# Side-chain swaps in a minibinder against an SRPBCC domain-containing protein

Target, an SRPBCC domain-containing protein from Betaproteobacteria: MTTAPLIVTRSLVSGAPRAALWSVLTEPRHLRQWMQVVPAFPDERPLQAGSLVEWRDVAGQPYLLGRVTRFEPQHRWVMTLHDRSWPRQPEADEVTYGFALSEMADGVRIDFRLGDLAIDPQGQGWHDSYAHSQELERIARLAQALASGPTAQE

Starting binder, 88 residues: NKLKEIIEEGFEAIENDEYDDPDEFINDLKEEVAEKLSPEELLEEAREAKEDIKEYIKEAQEAIEKGKNVALYAELLPYLLWLLKQIQ

Predicted starting complex, target first:
């Protein structure tokens, strides 16, 4: 039995500089502010190829693991996801969560993709939530604040 | 069940237009949960309210589908889904 794919794609054009957007997309201090479900990190280093991200339950145990499998500095990252509640092991790259930046005439476009969520018993709910989430808006706001705010030392 | 009360008050706050900012809404709701329930109590109350949480998920999805208060319900929905993952 096959199920229809549950893939979210969204985009937003920001007036913030690419470098500010990239800092917001990769630094744990920012990731914890804009991600719809707040992650945990092993340290404060920016994401890079092979980086691990954990989402934890109220007891502090990881239930969802992410691994960055594609990393193009200033341009794109993609992580693969594995949730312990899924009824089977996902295929490689079956469920991905990722962002890309592209130059536009009037700003930088942020592209977001999540899916395929069909493996998750609640995949439709997660799809519907992320299809309308504030993540891109938060990313853009944080990047604007970095670009117009205090000195780089902060 | 305090968890059900907090969630139902959240639905009422959305429907009564008490929030313009979705971030403010969800942060206030999470703070109230943390103030009134320990992690252990949260799990116990969520288990007790499991079927109600499923109904809340359905209600939030239906509101989004109808285009009603979409940004606010899109913040509430992942919290409810996260609760369900805690007690599966």
């Amino acid at each position: 039995m096959t199920t229809a794919p549950l893939i979210v794609t969204r985009s937003l054009v920001s007036g913030a500089p690419r470098a500010a957007l990239w800092s917001v997309l990769t630094e744990p201090r920012h990731l914890r502010q804009w991600m719809q479900v707040v992650p945990a990190f092993p340290d404060e280093r920016p994401l890079q190829a092979g980086s691990l991200v954990e989402w934890r339950d109220v007891a502090g145990q990881p239930y969802l693991l992410g691994r960055v499998t594609r990393f193009e500095p200033q341009h794109r990252w993609v992580m693969t996801l594995h949730d312990r509640s899924w009824p089977r092991q996902p295929e490689a790259d079956e469920v991905t969560y990722g962002f890309a930046l592209s130059e536009m005439a009037d700003g930088v476009r942020i592209d977001f993709r999540l899916g395929d969520l069909a493996i998750d018993p609640q995949g439709q709910g997660w799809h519907d939530s992320y299809a309308h989430s504030q993540e891109l808006e938060r990313i853009a706001r944080l990047a604007q604040a970095l670009a117009s705010g205090p000195t780089a030392q902060e | 069940n305090k968890l059900k009360e907090i969630i139902e008050e959240g639905f009422e706050a959305i429907e009564n237009d008490e929030y313009d900012d979705p971030d403010e809404f969800i942060n206030d709701l999470k703070e109230e949960v943390a103030e009134k329930l320990s992690p252990e109590e949260l799990l116990e109350e969520a288990r007790e309210a499991k079927e109600d949480i499923k109904e809340y998920i359905k209600e939030a999805q239906e509101a989004i589908e109808k285009g009603k208060n979409v940004a606010l319900y899109a913040e509430l929905l992942p919290y409810l889904l996260w609760l369900l993952k805690q007690i599966q």

The site comprised a helical stretch of the target that included G125, W126, D128, S129, H132, Q134 and R138, together with strand residues Y63 and D83 and loop residues such as V58, D120 and Q122. The binder met it mainly through helix 4, with further contacts from helices 2 and 3. All structures and binding effects were computed rather than measured, and may be mistaken. Each mutant was built on the current lead, initially the starting binder, and compared with it.

## 1. K85F

Binder K85, in helix 4, packed against target Y63, D83 and W126, formed salt bridges with D83 and D120, and hydrogen-bonded to S85. With K85F, predicted affinity fell sharply, and the swap was dropped. The phenylalanine lay against target Y63, R84 and S85 but made none of the lysine's polar bonds. An uncharged ring probably suited this acidic spot poorly.

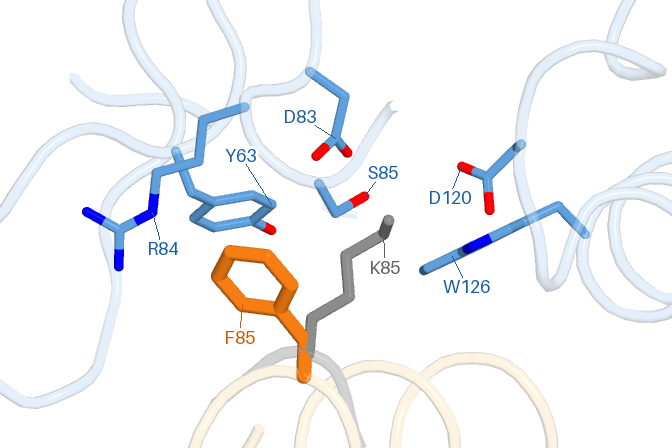
K85F beside target Y63, D83, D120 and W126, with the old side chain gray, the new one orange and target residues blue. The close-ups each come from a single predicted structure, whose polar contacts are dashed; only those that persist from model to model count as bonds in the text.

## 2. K85R

The same lysine, bridging target D83 and D120, was swapped for arginine. The binder with K85R was predicted to underperform the current lead and was set aside. Arginine kept the salt bridges and the packing but lost the hydrogen bond to target S85. Positive charge apparently accounted for only part of the fit, and lysine's compact ammonium tip may have sat better than a broad guanidinium group.

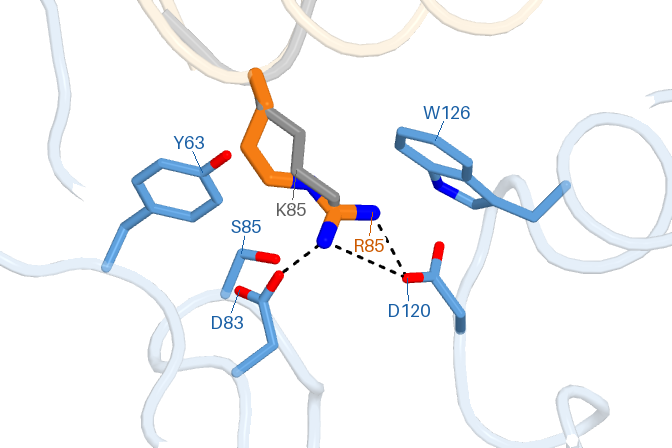
K85R with target Y63, D83, S85, D120 and W126.

## 3. L84I

Binder L84, in helix 4, rested against target Q122. The modelled interaction was essentially unaffected by L84I, so leucine stayed. Isoleucine only grazed Q122, which suggested that close packing here contributed little.

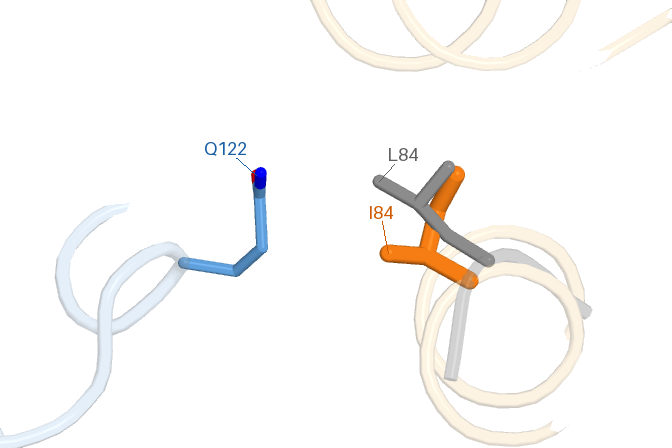
L84I next to target Q122.

## 4. A46I

Binder A46, in helix 3, had no persistent contact with the target. The A46I variant was a stronger predicted binder and became the current lead. Isoleucine made no lasting contact either. Elsewhere, binder K85 and Q88 gained backbone hydrogen bonds with target R84, while binder W82 lost its packing on target Y63. The larger hydrophobic side chain may have adjusted how the binder's helices sat together, although the contacts did not establish a cause.

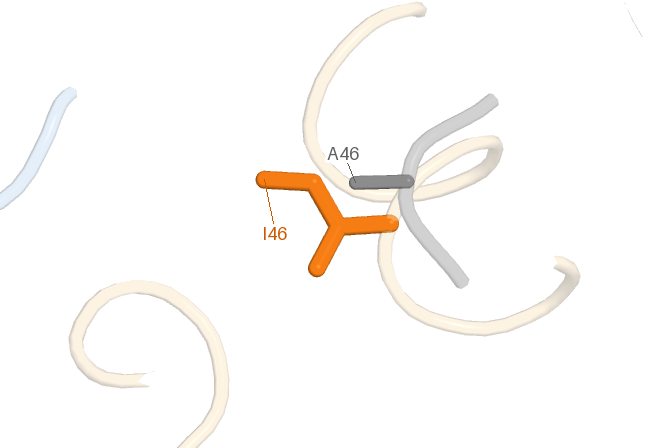
A46I, with no target residue near enough to be drawn.

## 5. I57V

Binder I57, in helix 3, only brushed target Q122. Computed affinity was about level after I57V, and the swap was not kept. Valine brushed Q122 in the same way, and the backbone hydrogen bond between binder K85 and target R84 disappeared. Neither that bond nor the extra methyl group seemed to matter much.

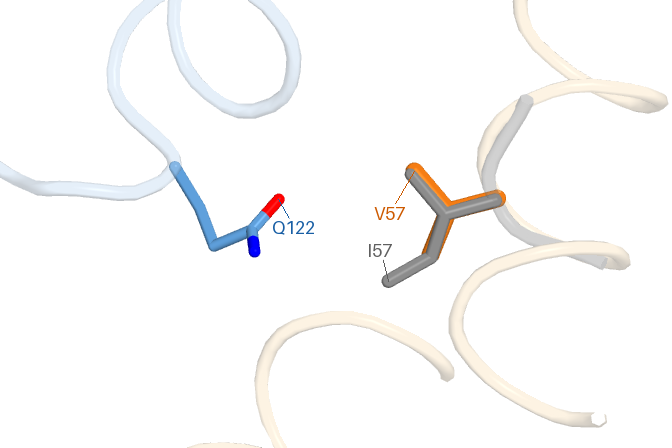
I57V near target Q122.

## 6. L42M/L81A

Binder L42, in helix 3, lay at the fringe of target V58, while L81, in helix 4, packed against target Q122, G125 and W126. The binder with L42M/L81A was predicted to fall far short of the current lead, and both swaps were discarded. M42 packed on V58 and binder W82 regained target Y63, but A81 reached only W126. Removing the leucine's nonpolar cover over Q122 and G125 was the likelier cause, though neither swap was tested alone.

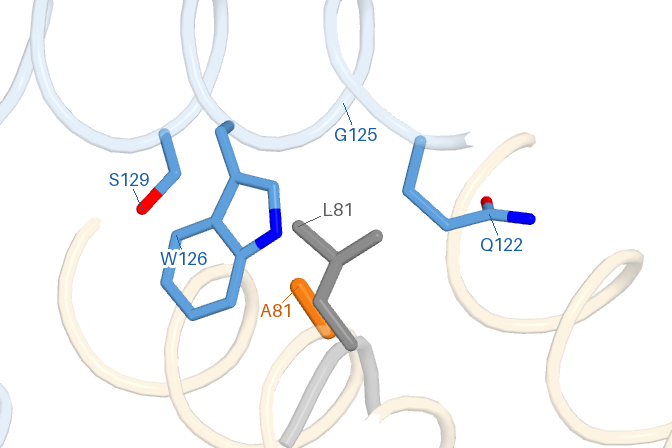
L81A with target Q122, G125, W126 and S129.

## 7. L43V/E75L

Binder L43, in helix 3, packed on target V58, and E75, in helix 4, formed a salt bridge with target R138. The predicted interaction benefited from L43V/E75L, which became the current lead. V43 made only glancing contact with V58, as did L75 with R138, so the contacts offered no direct explanation. Exposed salt bridges often yield little once the cost of shedding water is paid, and leucine favors a helix, but the gain could not be assigned to either swap.

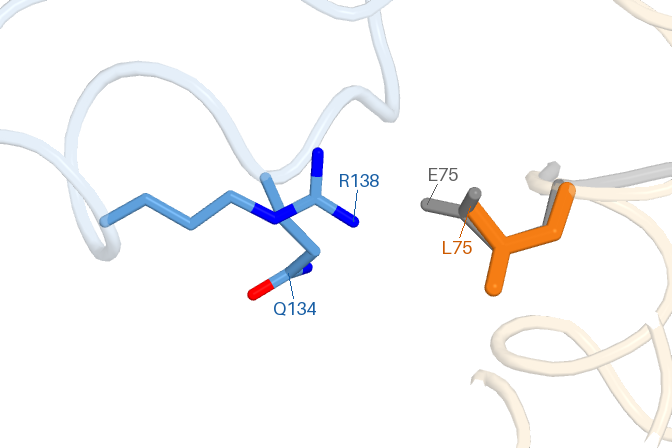
E75L with target Q134 and R138.

## 8. P78G

Binder P78, within helix 4, packed against target Q36 and S129. Set against the current lead, the P78G variant was predicted to bind more strongly, and it was carried forward.

G78 formed a backbone hydrogen bond with S129. Several starting contacts that had lapsed also returned: the backbone bond from binder A74 to S129, the packing of binder P22 on target Q134, and the salt bridge from binder D23 to target R141. Binder I64, L84 and K85 lost packing on target H132, Q122 and D83, respectively. Proline's ring takes up space and leaves no amide hydrogen, so removing it plausibly let the helix backbone settle against S129.

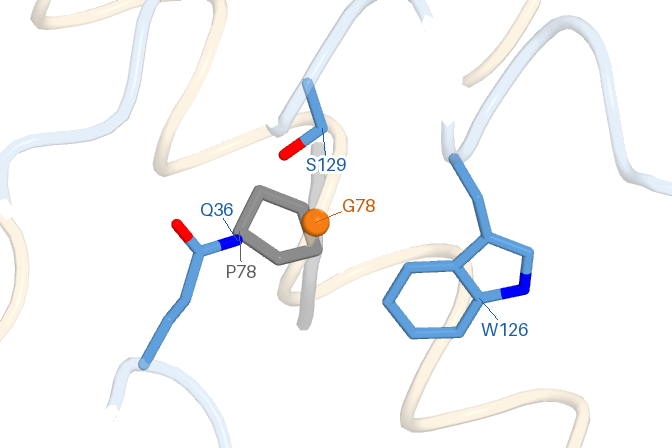
P78G with target Q36, W126 and S129.

## 9. V70K

Binder V70, in helix 4, packed on target H132. V70K left predicted affinity about flat and was not adopted. Lysine also packed on H132, perhaps using its aliphatic stem in place of valine's methyl groups, and its charge brought no evident advantage.

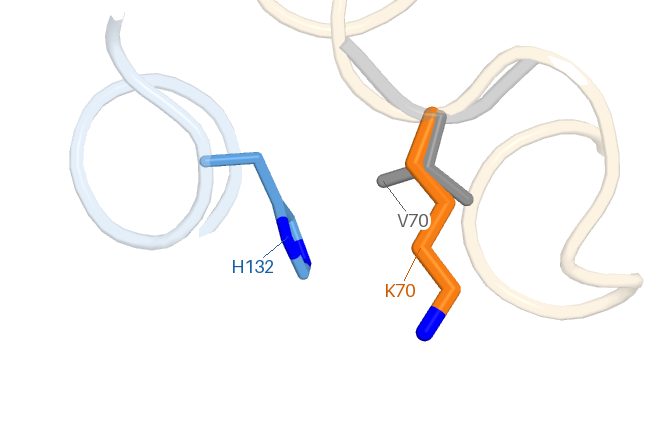
V70K against target H132.

## 10. L77I

Binder L77, in helix 4, lay across target G125, D128 and S129. The binder with L77I roughly matched the current lead in predicted binding, and leucine was retained. Isoleucine gave up D128 but still covered G125 and S129, which was apparently sufficient for a hydrophobic side chain of this size.

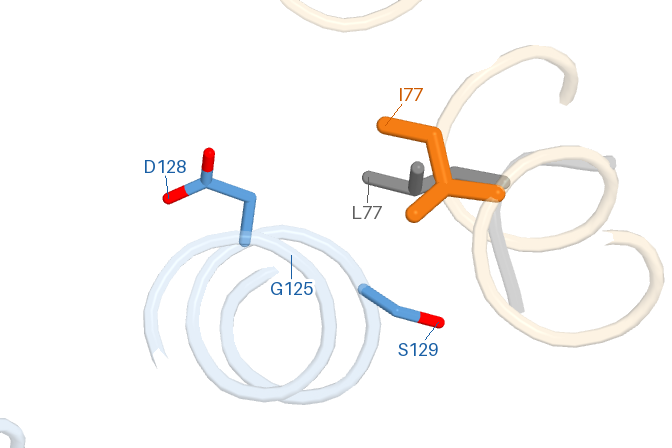
L77I over target G125, D128 and S129.

## 11. P22Y/A74L

Binder P22, in helix 2, packed on target Q134. A74, in helix 4, packed on target S129 and H132 and made a backbone hydrogen bond with S129. The modelled interaction suffered badly with P22Y/A74L, and the pair was rejected.

Y22 found no stable partner, and L74 kept only H132. Binder D23 lost its bridge to target R141, and binder V70 and L75 came away from target H132 and Q134, although binder L84 and K85 regained some packing. Added bulk may have lifted one end of the interface, but this mutant could not separate the two swaps.

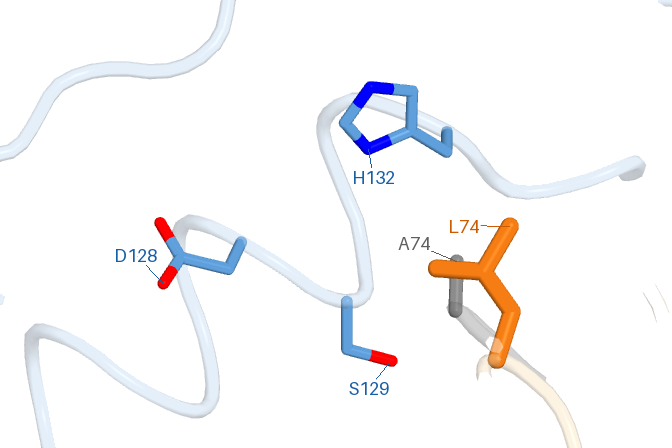
A74L, one swap of the pair, with target D128, S129 and H132.

## 12. D23E

Binder D23, in helix 2, packed on target R138 and formed salt bridges with R138 and R141. The D23E variant was predicted to be an approximately equivalent binder, and aspartate stayed. Glutamate preserved the R138 contacts but not the bridge to R141, suggesting that the latter was dispensable while an acid still faced R138.

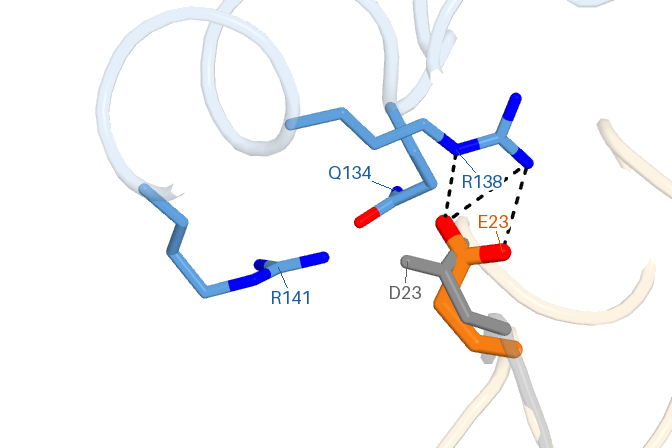
D23E with target Q134, R138 and R141.

## 13. A74L

Binder A74, which nestled against target S129 and H132, was now swapped on its own. Predicted affinity dropped steeply with A74L, and the current lead stood.

Leucine again lost both the packing and the backbone bond to S129. Binder P22, D23 and V70 parted from target Q134, R141 and H132, respectively, and contacts regained by binder L84 and K85 did not compensate. A74L was thus enough to produce a loss like that of mutant 11, leaving the effect of P22Y unknown. The leucine most likely acted as a wedge where the helices needed to lie close.

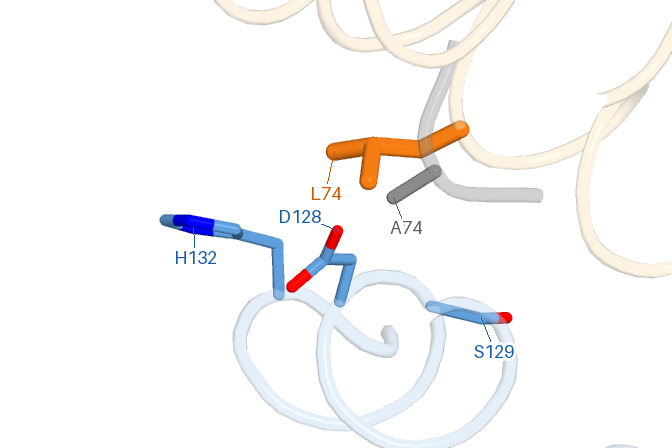
A74L as a single swap, with target D128, S129 and H132.

## 14. L81F/W82Y

In helix 4, binder L81 packed on target Q122, G125 and W126, and W82 packed on target V58. The binder with L81F/W82Y was predicted to underperform the current lead, so neither swap was kept. F81 retained the leucine's partners, but Y82 only skimmed target V37, V58, Y63 and W126, and binder K85 lost its salt bridge to target D120. Looser packing by tyrosine or a shift imposed by phenylalanine could each have been responsible.

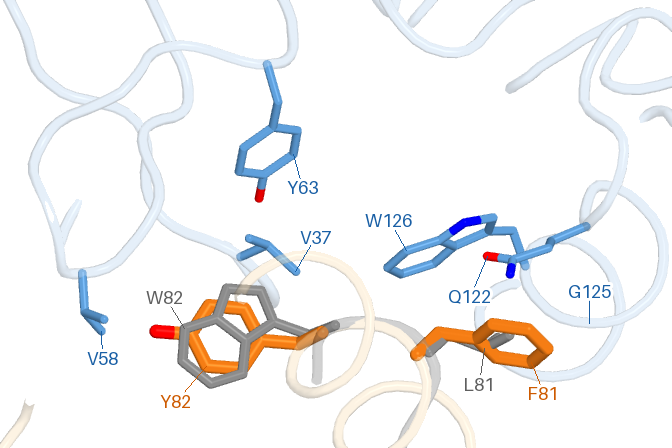
L81F/W82Y with target V37, V58, Y63, Q122, G125 and W126.

## 15. V70E

Binder V70, resting on target H132, was swapped for glutamate. The computed interaction was largely unchanged by V70E, and valine remained. E70 still packed on H132, and binder I64 regained contact with that histidine. Since valine, lysine and glutamate fared alike, the position appeared indifferent to charge.

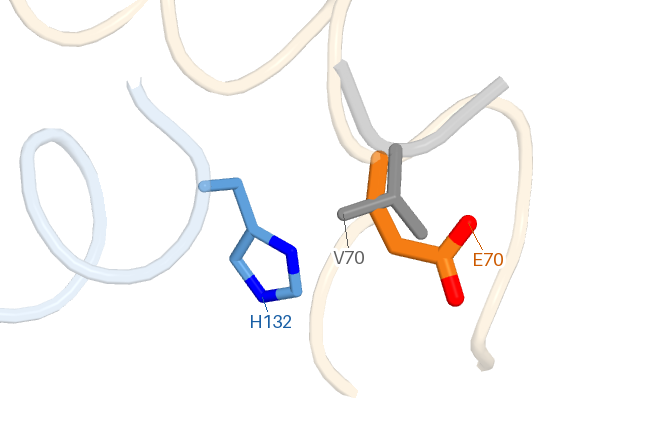
V70E against target H132.

## 16. P39L/I64E

In helix 3, binder P39 packed on target V58, while I64 lay just within reach of target D128 and H132. The P39L/I64E variant was predicted to bind about as well as the current lead and was not taken forward. L39 kept the V58 contact, and E64 packed on D128 and H132. Any benefit of closer packing may have been offset by placing an acid beside D128, although the individual effects were unresolved.

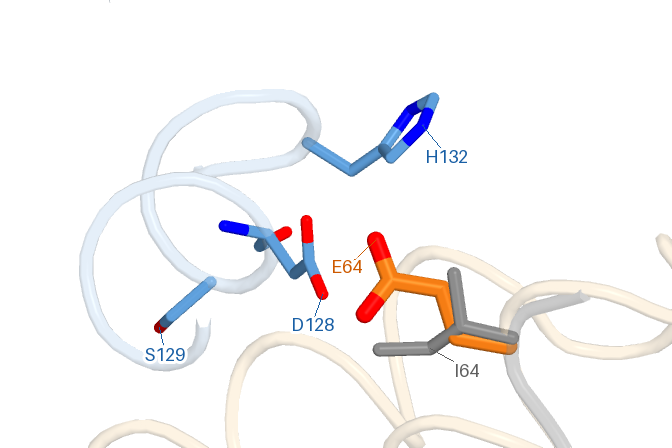
I64E with target D128, S129 and H132.

## The final design and what the target favors

The best design was mutant 8, which carried L43V/A46I/E75L/P78G. It had a confidently modelled interface and was predicted to bind far more strongly than the starting binder.

Final sequence: NKLKEIIEEGFEAIENDEYDDPDEFINDLKEEVAEKLSPEELVEEIREAKEDIKEYIKEAQEAIEKGKNVALYALLLGYLLWLLKQIQ

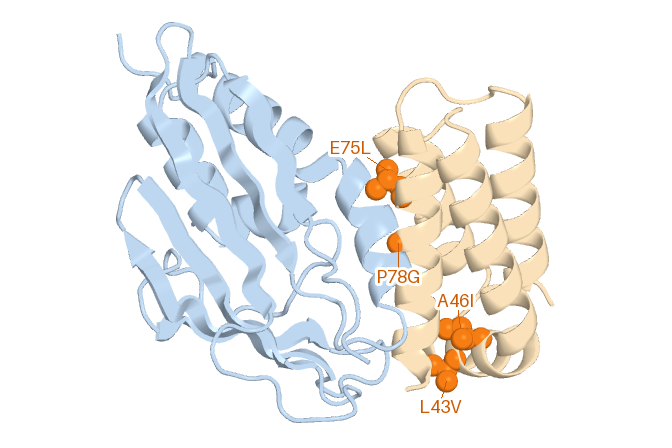
The final complex, with the target pale blue, the binder pale orange and side chains that differ from the start as orange spheres.

The predictions favored a binder whose helix 4 lay close against target S129, with alanine at 74 and glycine at 78 allowing backbone hydrogen bonds. They also favored lysine at 85, bridging target D83 and D120 and hydrogen-bonding to target S85. Medium-sized aliphatic side chains suited the surface around target G125: leucine or isoleucine at 77 and, on evidence from paired swaps only, leucine at 81, alongside W82 on target V58. Isoleucine at 46 helped without steady target contact, and V43 and L75 were favored as a pair.

Either acid served at binder position 23, facing target R138, and positions 39, 57, 64, 70 and 84 tolerated the swaps tried. The predictions argued most strongly against leucine at 74, phenylalanine at 85 and the pair that trimmed L81 to alanine. Arginine at 85, the L81F/W82Y pair and proline at 78 were also disfavored.